# Side-chain edits in a nanobody against a Streptomyces MORN repeat variant

A lone tryptophan, set in a β-strand, is the most distinctive residue of the site examined here on a MORN repeat variant from Streptomyces. The binder is a nanobody, and numbering runs sequentially along each chain. The structures and binding effects, however plausible, are computed rather than measured.

Target sequence: MTSPKRIDIDDPEVDMDGGGNLSYKGEPFTGEVAEYAGDSLISLDEYADGVLHGKSQEWHLNGTLSSAGRAKHGHPVGTWKQWHPNGSIASERVFAAAGRTMLSDRAWDENGNLTREWQRNTD

Starting binder: QWQLVESGGGLVQAGGSLRLSCTASGFSYRISKMGWYRQTAGNEREWVAFIIEALYPIYADSVKGRFTISRDNAKNTVYLQMNSLKPEDTAVYYCAARVFGYGGRSWGQGTPVTVSS

Folding the sequences together gives this model.
Amino acid sequence: MTSPKRIDIDDPEVDMDGGGNLSYKGEPFTGEVAEYAGDSLISLDEYADGVLHGKSQEWHLNGTLSSAGRAKHGHPVGTWKQWHPNGSIASERVFAAAGRTMLSDRAWDENGNLTREWQRNTD
Amino acid sequence: QWQLVESGGGLVQAGGSLRLSCTASGFSYRISKMGWYRQTAGNEREWVAFIIEALYPIYADSVKGRFTISRDNAKNTVYLQMNSLKPEDTAVYYCAARVFGYGGRSWGQGTPVTVSS
Repeated sequence: MTSPKRIDIDDPEVDMDGGGNLSYKGEPFTGEVAEYAGDSLISLDEYADGVLHGKSQEWHLNGTLSSAGRAKHGHPVGTWKQWHPNGSIASERVFAAAGRTMLSDRAWDENGNLTREWQRNTD
Repeated sequence: QWQLVESGGGLVQAGGSLRLSCTASGFSYRISKMGWYRQTAGNEREWVAFIIEALYPIYADSVKGRFTISRDNAKNTVYLQMNSLKPEDTAVYYCAARVFGYGGRSWGQGTPVTVSS
């Protein structure tokens, strides 16, 4: 095995509990989980032992990236970005390395104008 | 502990309308997308419509122009307005959500929709 296994979230053998744990054929899944809208890939997530861990990506129907970030043990960490369909930045959220606290949040419209800005006060 | 609760299903004549709603509770993070799948007896679930962060709706070809999805982010609620219903729209409709940072999909229990000819 030289490449991670990729499965479709809609595969009948995929089961997901209410806590976000994903199994495939009754076993906690390690690999990539893809989601499609029709024939278009709209998300691709990395899992380790049934839990979101690694890269998490989403695409607009036109094939451009709509969201990208990383998770650790099921929680966002670091910088998460979202883009408008025209490719311009739509938002940037920063999460603490521990993965439970959002540190900042910024958003832009399709013309690049800042529309939302927040930063946690960490005295 | 996450819950998705659907409502609005029922029996309607062909050409009629129904509005489905789905409310998400128990989530600690923003929900990155919400939407609907449907399933008829003996078939796999098929996607119907999703909305990404209340901003970007996508629809399956079979429902474009007849169904409209919308979302109230303050209530974590998504709506599916189904107009010009056809007998082939008969299915159990399942709410689905992708929670920001959790990946995958959470499911509701389903709400049956029957469109009579």

In the starting model, binder K33 in CDR1 and R98 and R105 in CDR3 face an acidic patch of target D10, E35, D45 and E58. Binder F100 rests against the tryptophan, target W80, while CDR2 reaches target L61, Q82 and P85. Each design is made from the baseline, the best binder so far, and compared with it.

## 1. F100Y

Introducing F100Y into CDR3 leaves predicted affinity about the same. The phenylalanine lies against target W80, R93 and F95, whereas the more polar tyrosine leans on target Q82. The exchange brings no clear advantage, and the baseline keeps F100.

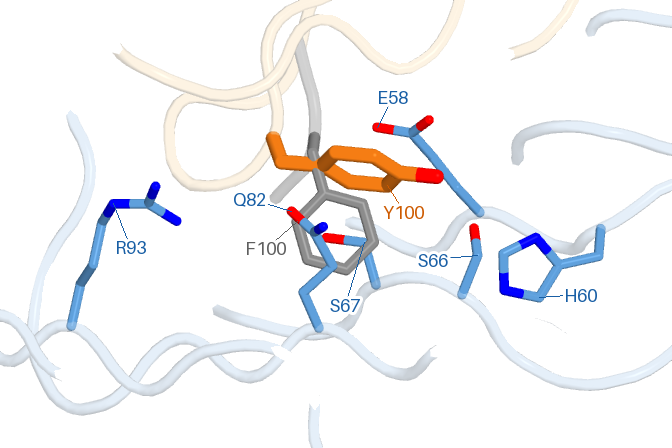
F100Y near target H60, Q82 and R93, with the old binder laid onto the new pose, the old side chain gray, the new one orange and target residues blue. Here and below, any dashes link polar atoms that lie close in one sampled model; the text follows the consensus of the predictions, so the two can differ.

## 2. Y56T and R98H

Following Y56T in CDR2 and R98H in CDR3, the modelled complex is less stable. In the baseline, Y56 contacts target P85, while R98 forms salt bridges with target D45 and E58 and a hydrogen bond to S56. The variant cannot be placed reliably. Histidine, shorter and mostly neutral, probably replaces arginine poorly, but the effects of the two edits cannot be separated. Neither is kept.

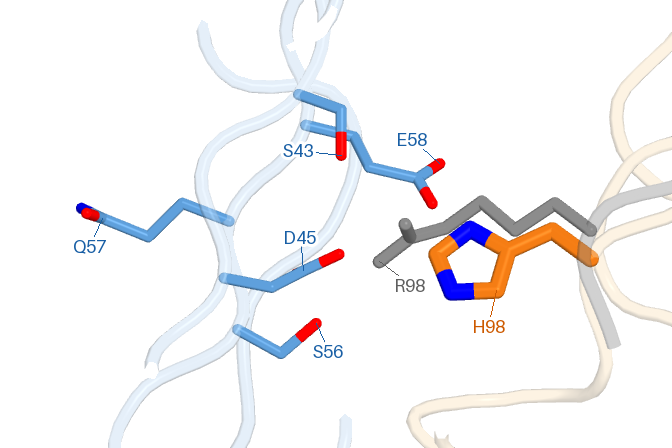
R98H beside target S43, D45, S56 and E58.

## 3. R105Y

With R105Y in CDR3, the result is a decline in predicted binding. The arginine pairs with target D10 and E35 and lies along I9. No dependable structure emerges for the tyrosine variant, so lost charge pairing is an inferred cause. R105 stays.

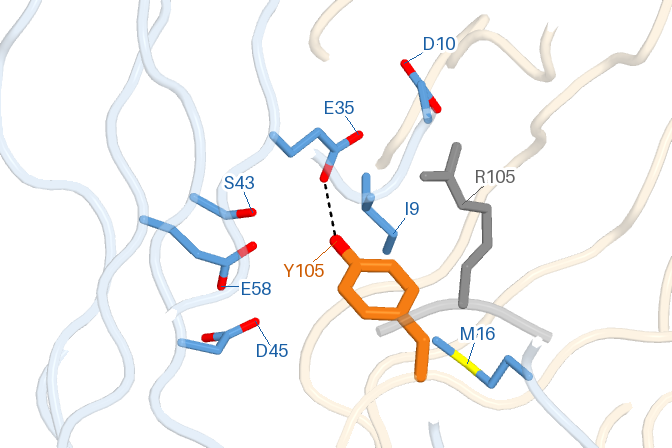
R105Y among target I9, D10, M16 and E35.

## 4. G103D

Introducing G103D into CDR3 decreases the expected affinity. The glycine only grazes target D45, Y47 and L52, and the variant's position on the target is uncertain. Aspartate may be repelled by target D45, or it may restrict a loop that needs glycine's flexibility. The edit is dropped.

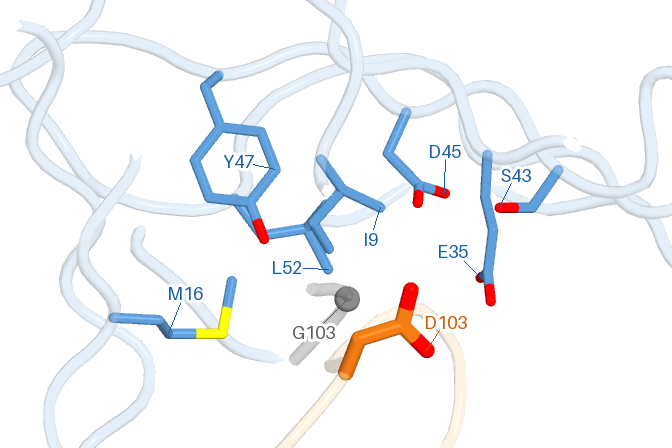
G103D near target D45, Y47 and L52.

## 5. R105L

Following R105L, the complex is predicted to be less stable. Leucine could in principle preserve the nonpolar contact with target I9, but it cannot pair with target D10 or E35. Although the model settles on no clear arrangement, the agreement with R105Y suggests that hydrophobic bulk does not substitute for charge here. The baseline is unchanged.

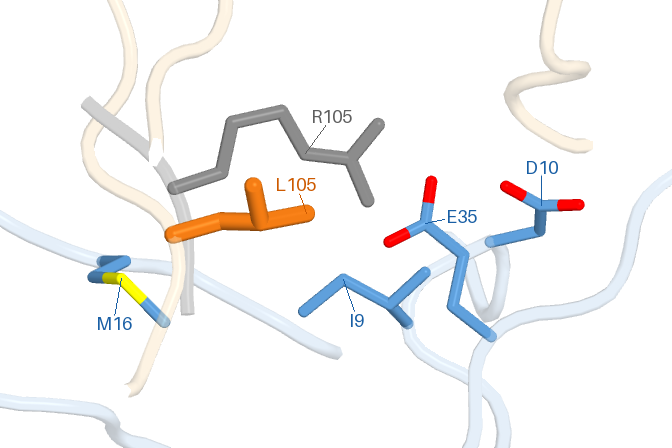
R105L beside target I9, D10, M16 and E35.

## 6. K33R

K33R in CDR1 yields a large improvement in predicted binding. Lysine forms a salt bridge with target E35 alone, whereas arginine bridges target E35 and E58 and rests against I42. Binder R98 also gains a hydrogen bond to target S43. Since the charge is unchanged, the benefit probably comes from the reach and breadth of the guanidinium group, which can span neighbouring carboxylates. This design becomes the baseline.

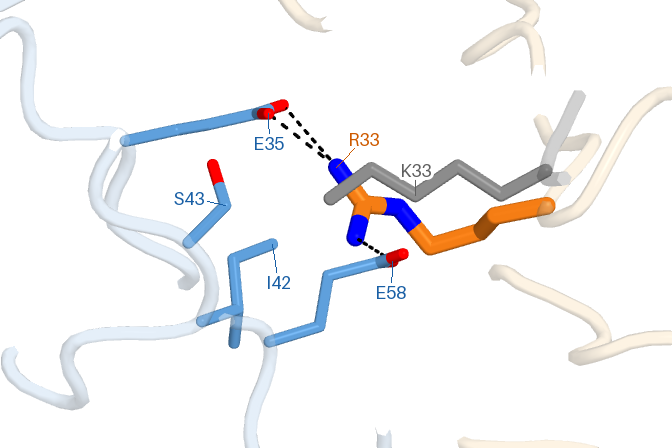
K33R with target E35, I42, S43 and E58.

## 7. Y102R

Introducing Y102R into CDR3 leaves computed affinity essentially unchanged. The tyrosine skims target G19, G20, Y47, L52, G74 and H75. Arginine donates a hydrogen bond to the backbone of target G19, but binder R98 loses its bond to target S43. The gain and loss may cancel, and the baseline stands.

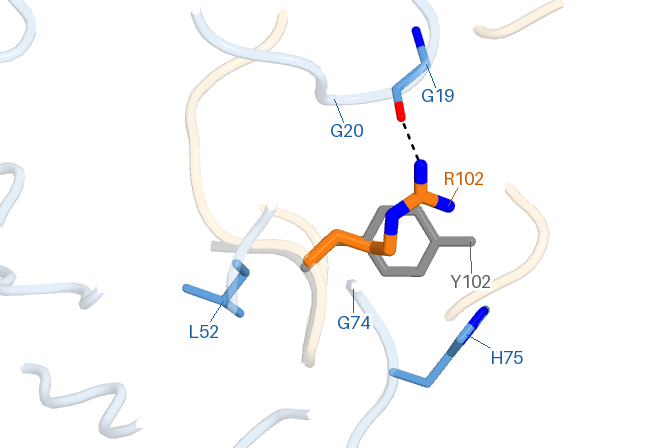
Y102R near target G19, G20, G74 and H75.

## 8. R105L

Following R105L, now alongside binder R33, the modelled complex is less stable. Leucine preserves the packing against target I9 and E35 but gives up the salt bridges to D10 and E35. Because the packing survives, this design points more directly to charge as the main contribution of R105, which is retained.

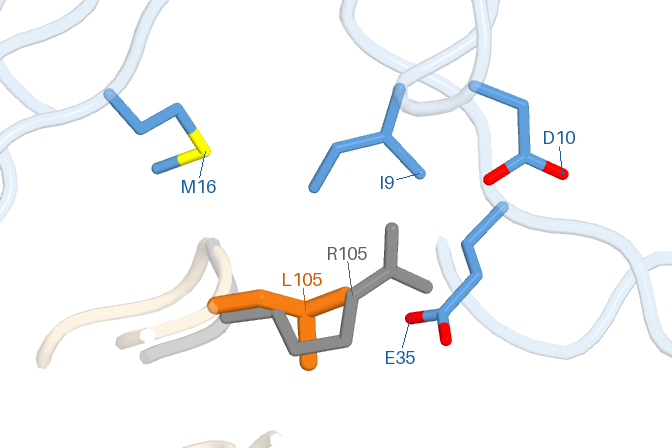
R105L against target I9, D10, M16 and E35.

## 9. Y102W

With Y102W, there is no appreciable shift in predicted binding. In place of tyrosine's glancing contacts, tryptophan lies over target G18 and G19, and its backbone forms a hydrogen bond with target Y47. Binder F100, however, loses contact with target F95, which may offset the closer fit. The edit is not carried forward.

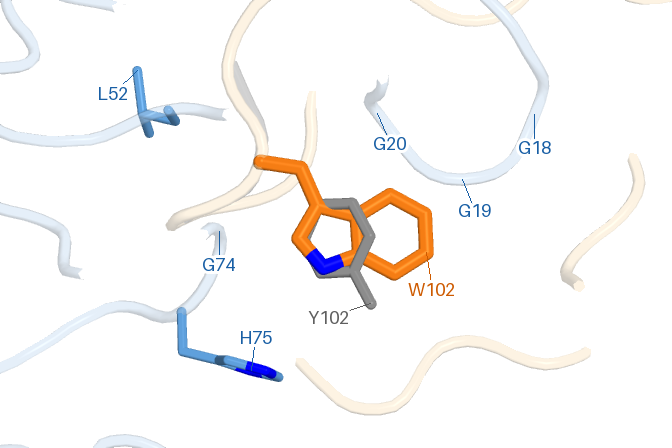
Y102W beside target G18, G19, G20 and L52.

## 10. F100W

Introducing F100W has little effect on expected affinity. The larger ring keeps the contacts with target W80, R93 and F95 and adds Q82, while binder W2 in the framework parts from target G18. Together with F100Y, this suggests that the position accepts several aromatic rings without rewarding extra size. F100 remains.

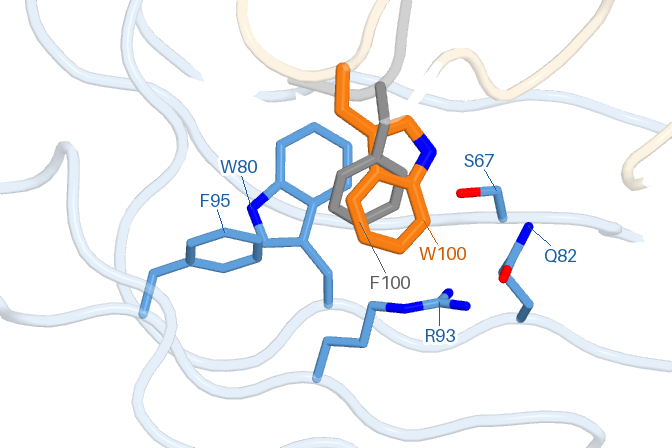
F100W among target W80, Q82, R93 and F95.

## 11. R98S and G101S

Following R98S and G101S in CDR3, the complex is predicted to be far less stable. Baseline R98 engages target S43, D45, S56 and E58, while G101 sits loosely near target L52, P76 and W80. The variant has no trustworthy binding geometry. Loss of the arginine's network is a plausible cause, although this design does not isolate it. Both edits are discarded.

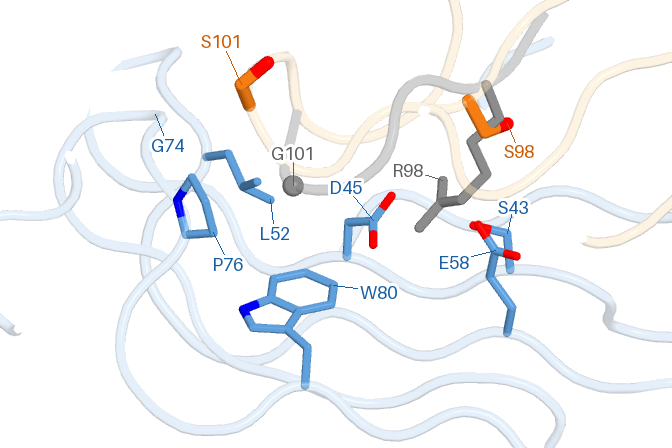
R98S and G101S with target D45, L52, E58, P76 and W80.

## 12. G101V

G101V produces no real shift in computed binding. Valine reaches target H75 and P76, which glycine only brushes, and binder Y102 gains contact with target G20. There appears to be room for a small side chain but little benefit in filling it. The baseline keeps G101.

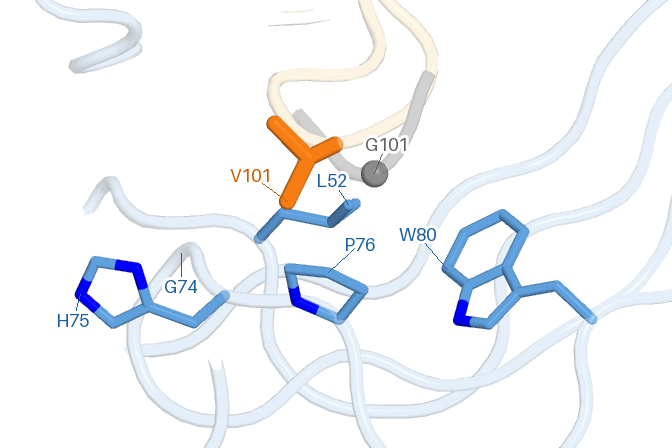
G101V near target L52, H75, P76 and W80.

## 13. R98G

Introducing R98G sharply decreases predicted affinity. Glycine has no side chain to form salt bridges with target D45 and E58 or hydrogen bonds with S43 and S56, and the variant cannot be positioned with confidence. This single edit shows that R98 matters in its own right, probably as a charged anchor, consistent with designs 2 and 11. R98 stays.

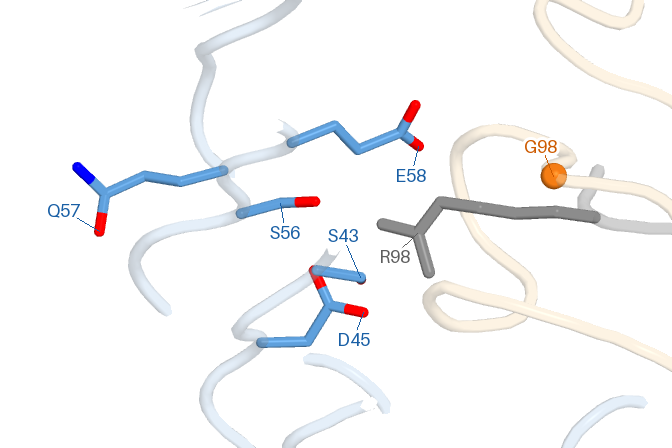
R98G beside target S43, D45, S56 and E58.

## 14. R105Y

Following R105Y on the baseline carrying R33, the modelled complex is far less stable. Arginine's salt bridges to target D10 and E35 are unavailable to tyrosine, and the bound arrangement is again unresolved. Binder R33 apparently cannot compensate, even though it also pairs with target E35. The edit is rejected.

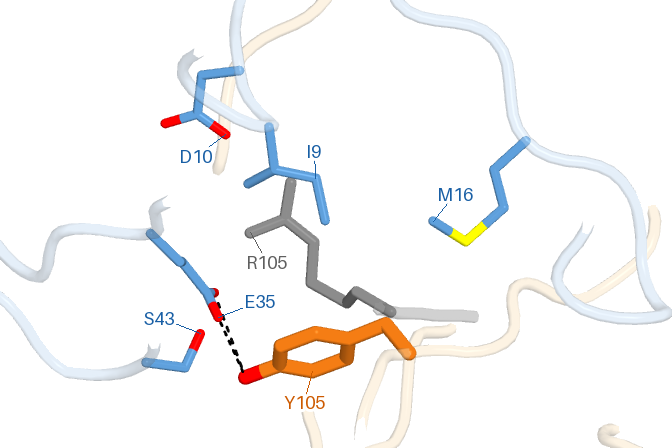
R105Y with target I9, D10, M16, E35 and S43.

## 15. I58E

With I58E in CDR2, the result is an improvement in predicted binding. Both isoleucine and glutamate lie against target L61, and the new carboxylate forms no salt bridge with the target. Elsewhere, binder F50 gains contacts with target A37 and L61, and binder Y102 with target G74. The edited residue's own contacts do not explain the gain, which may reflect a small reseating of the binder. The edit joins the baseline.

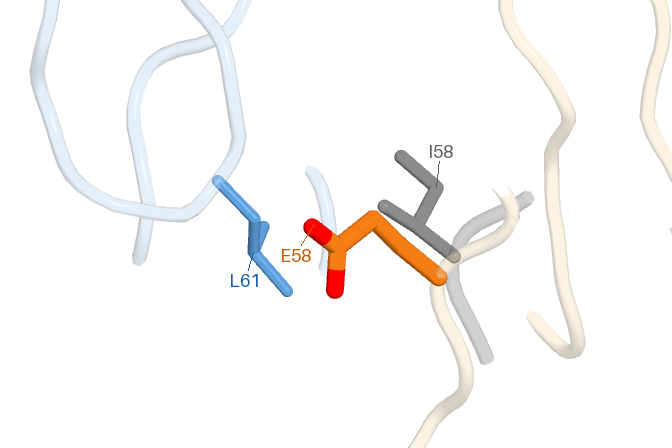
Binder edit I58E next to target L61.

## 16. I52T and Y102R

Introducing I52T into CDR2 and Y102R into CDR3 increases computed affinity. Binder position 52 remains at the fringe, keeping a faint contact with target H60 and losing that with S66. Binder R102 sits more loosely than the tyrosine, which in this baseline lies against target G74, H75 and P76.

The new contacts come from binder Y29 in CDR1, which forms a hydrogen bond with target H75 and settles against P76 and F95. Y29 may be taking over surface that Y102 vacates. However, Y102R alone is neutral on an earlier baseline and I52T is not tested alone, so neither can take the credit. Both are carried forward.

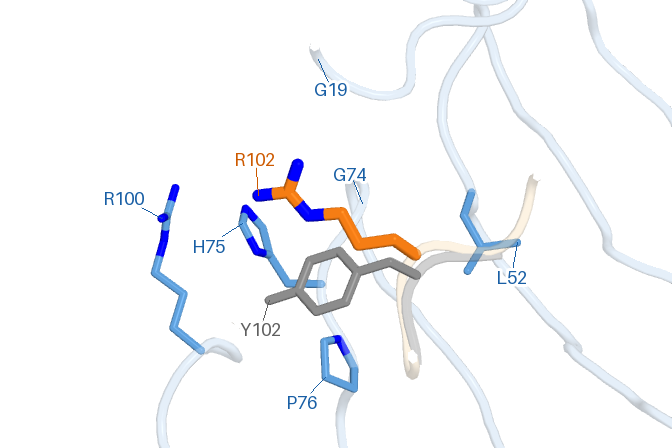
Y102R near target G19, L52, G74, H75 and P76.

## 17. R30P

Following R30P in CDR1, the complex is predicted to be more stable. The arginine places a positive charge close to target R93 and R116, whereas proline fits against target R93 and F95. Binder W2 gains packing and a hydrogen bond to the backbone of target G18, and binder E53 regains its bond to target Q82. Contacts from binder F50 to target A37 and from binder R105 to target I9 are lost. Relief of repulsion is a likely explanation, perhaps helped by a stiffer loop. This design becomes the baseline.

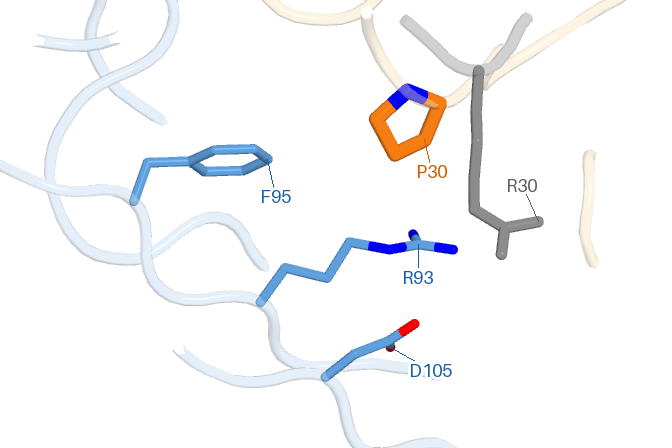
R30P beside target R93, F95 and D105.

## 18. G101S

G101S on its own gives no meaningful shift in expected binding. Like glycine, serine makes only marginal contact with target L52, G74, H75 and P76. This agrees with the tolerance of valine and suggests that R98S drives the large loss in design 11, although the baselines differ. G101 is retained.

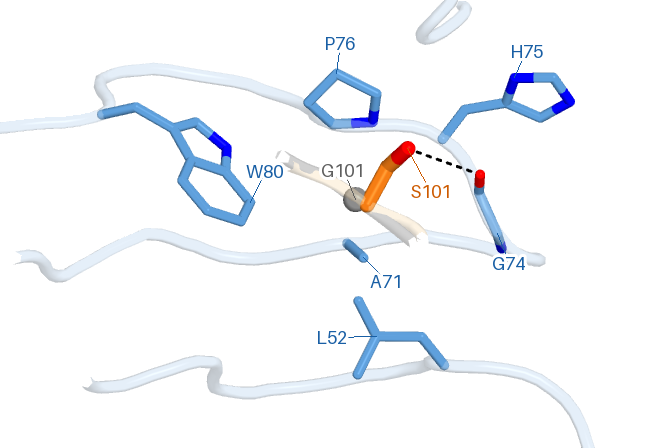
G101S among target L52, G74, H75, P76 and W80.

## What the target wants from a binder

The best binder overall is design 17, which carries R30P, K33R, I52T, I58E and Y102R. It is predicted to bind far better than the start, and its interface is modelled with confidence.

Final binder: QWQLVESGGGLVQAGGSLRLSCTASGFSYPISRMGWYRQTAGNEREWVAFITEALYPEYADSVKGRFTISRDNAKNTVYLQMNSLKPEDTAVYYCAARVFGRGGRSWGQGTPVTVSS

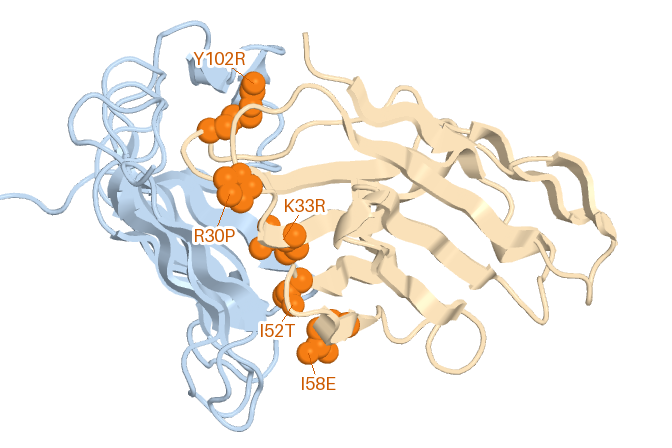
The whole final complex, with the target pale blue, the binder pale orange and the side chains that differ from the start as orange spheres.

Above all, the predictions favor arginines facing the acidic patch. Binder R33 spans target E35 and E58, binder R98 pairs with target D45 and E58, and binder R105 pairs with target D10 and E35. Shape appears to count alongside charge, since arginine far outperforms lysine at position 33.

Near target W80, R93 and F95, the preference turns to uncharged packing. Phenylalanine, tyrosine and tryptophan serve about equally at binder position 100, proline is favored over arginine at 30, and binder Y29 covers target H75 and P76. The models also favor glutamate at binder position 58 and the combination of T52 with R102, for less certain reasons. Binder position 101 accepts glycine, serine or valine, and single edits at 102 change little.

The changes to avoid, on these predictions, are replacing binder R98 or R105, putting aspartate in place of binder G103 near target D45, and leaving a positive charge at binder position 30 beside target R93 and R116.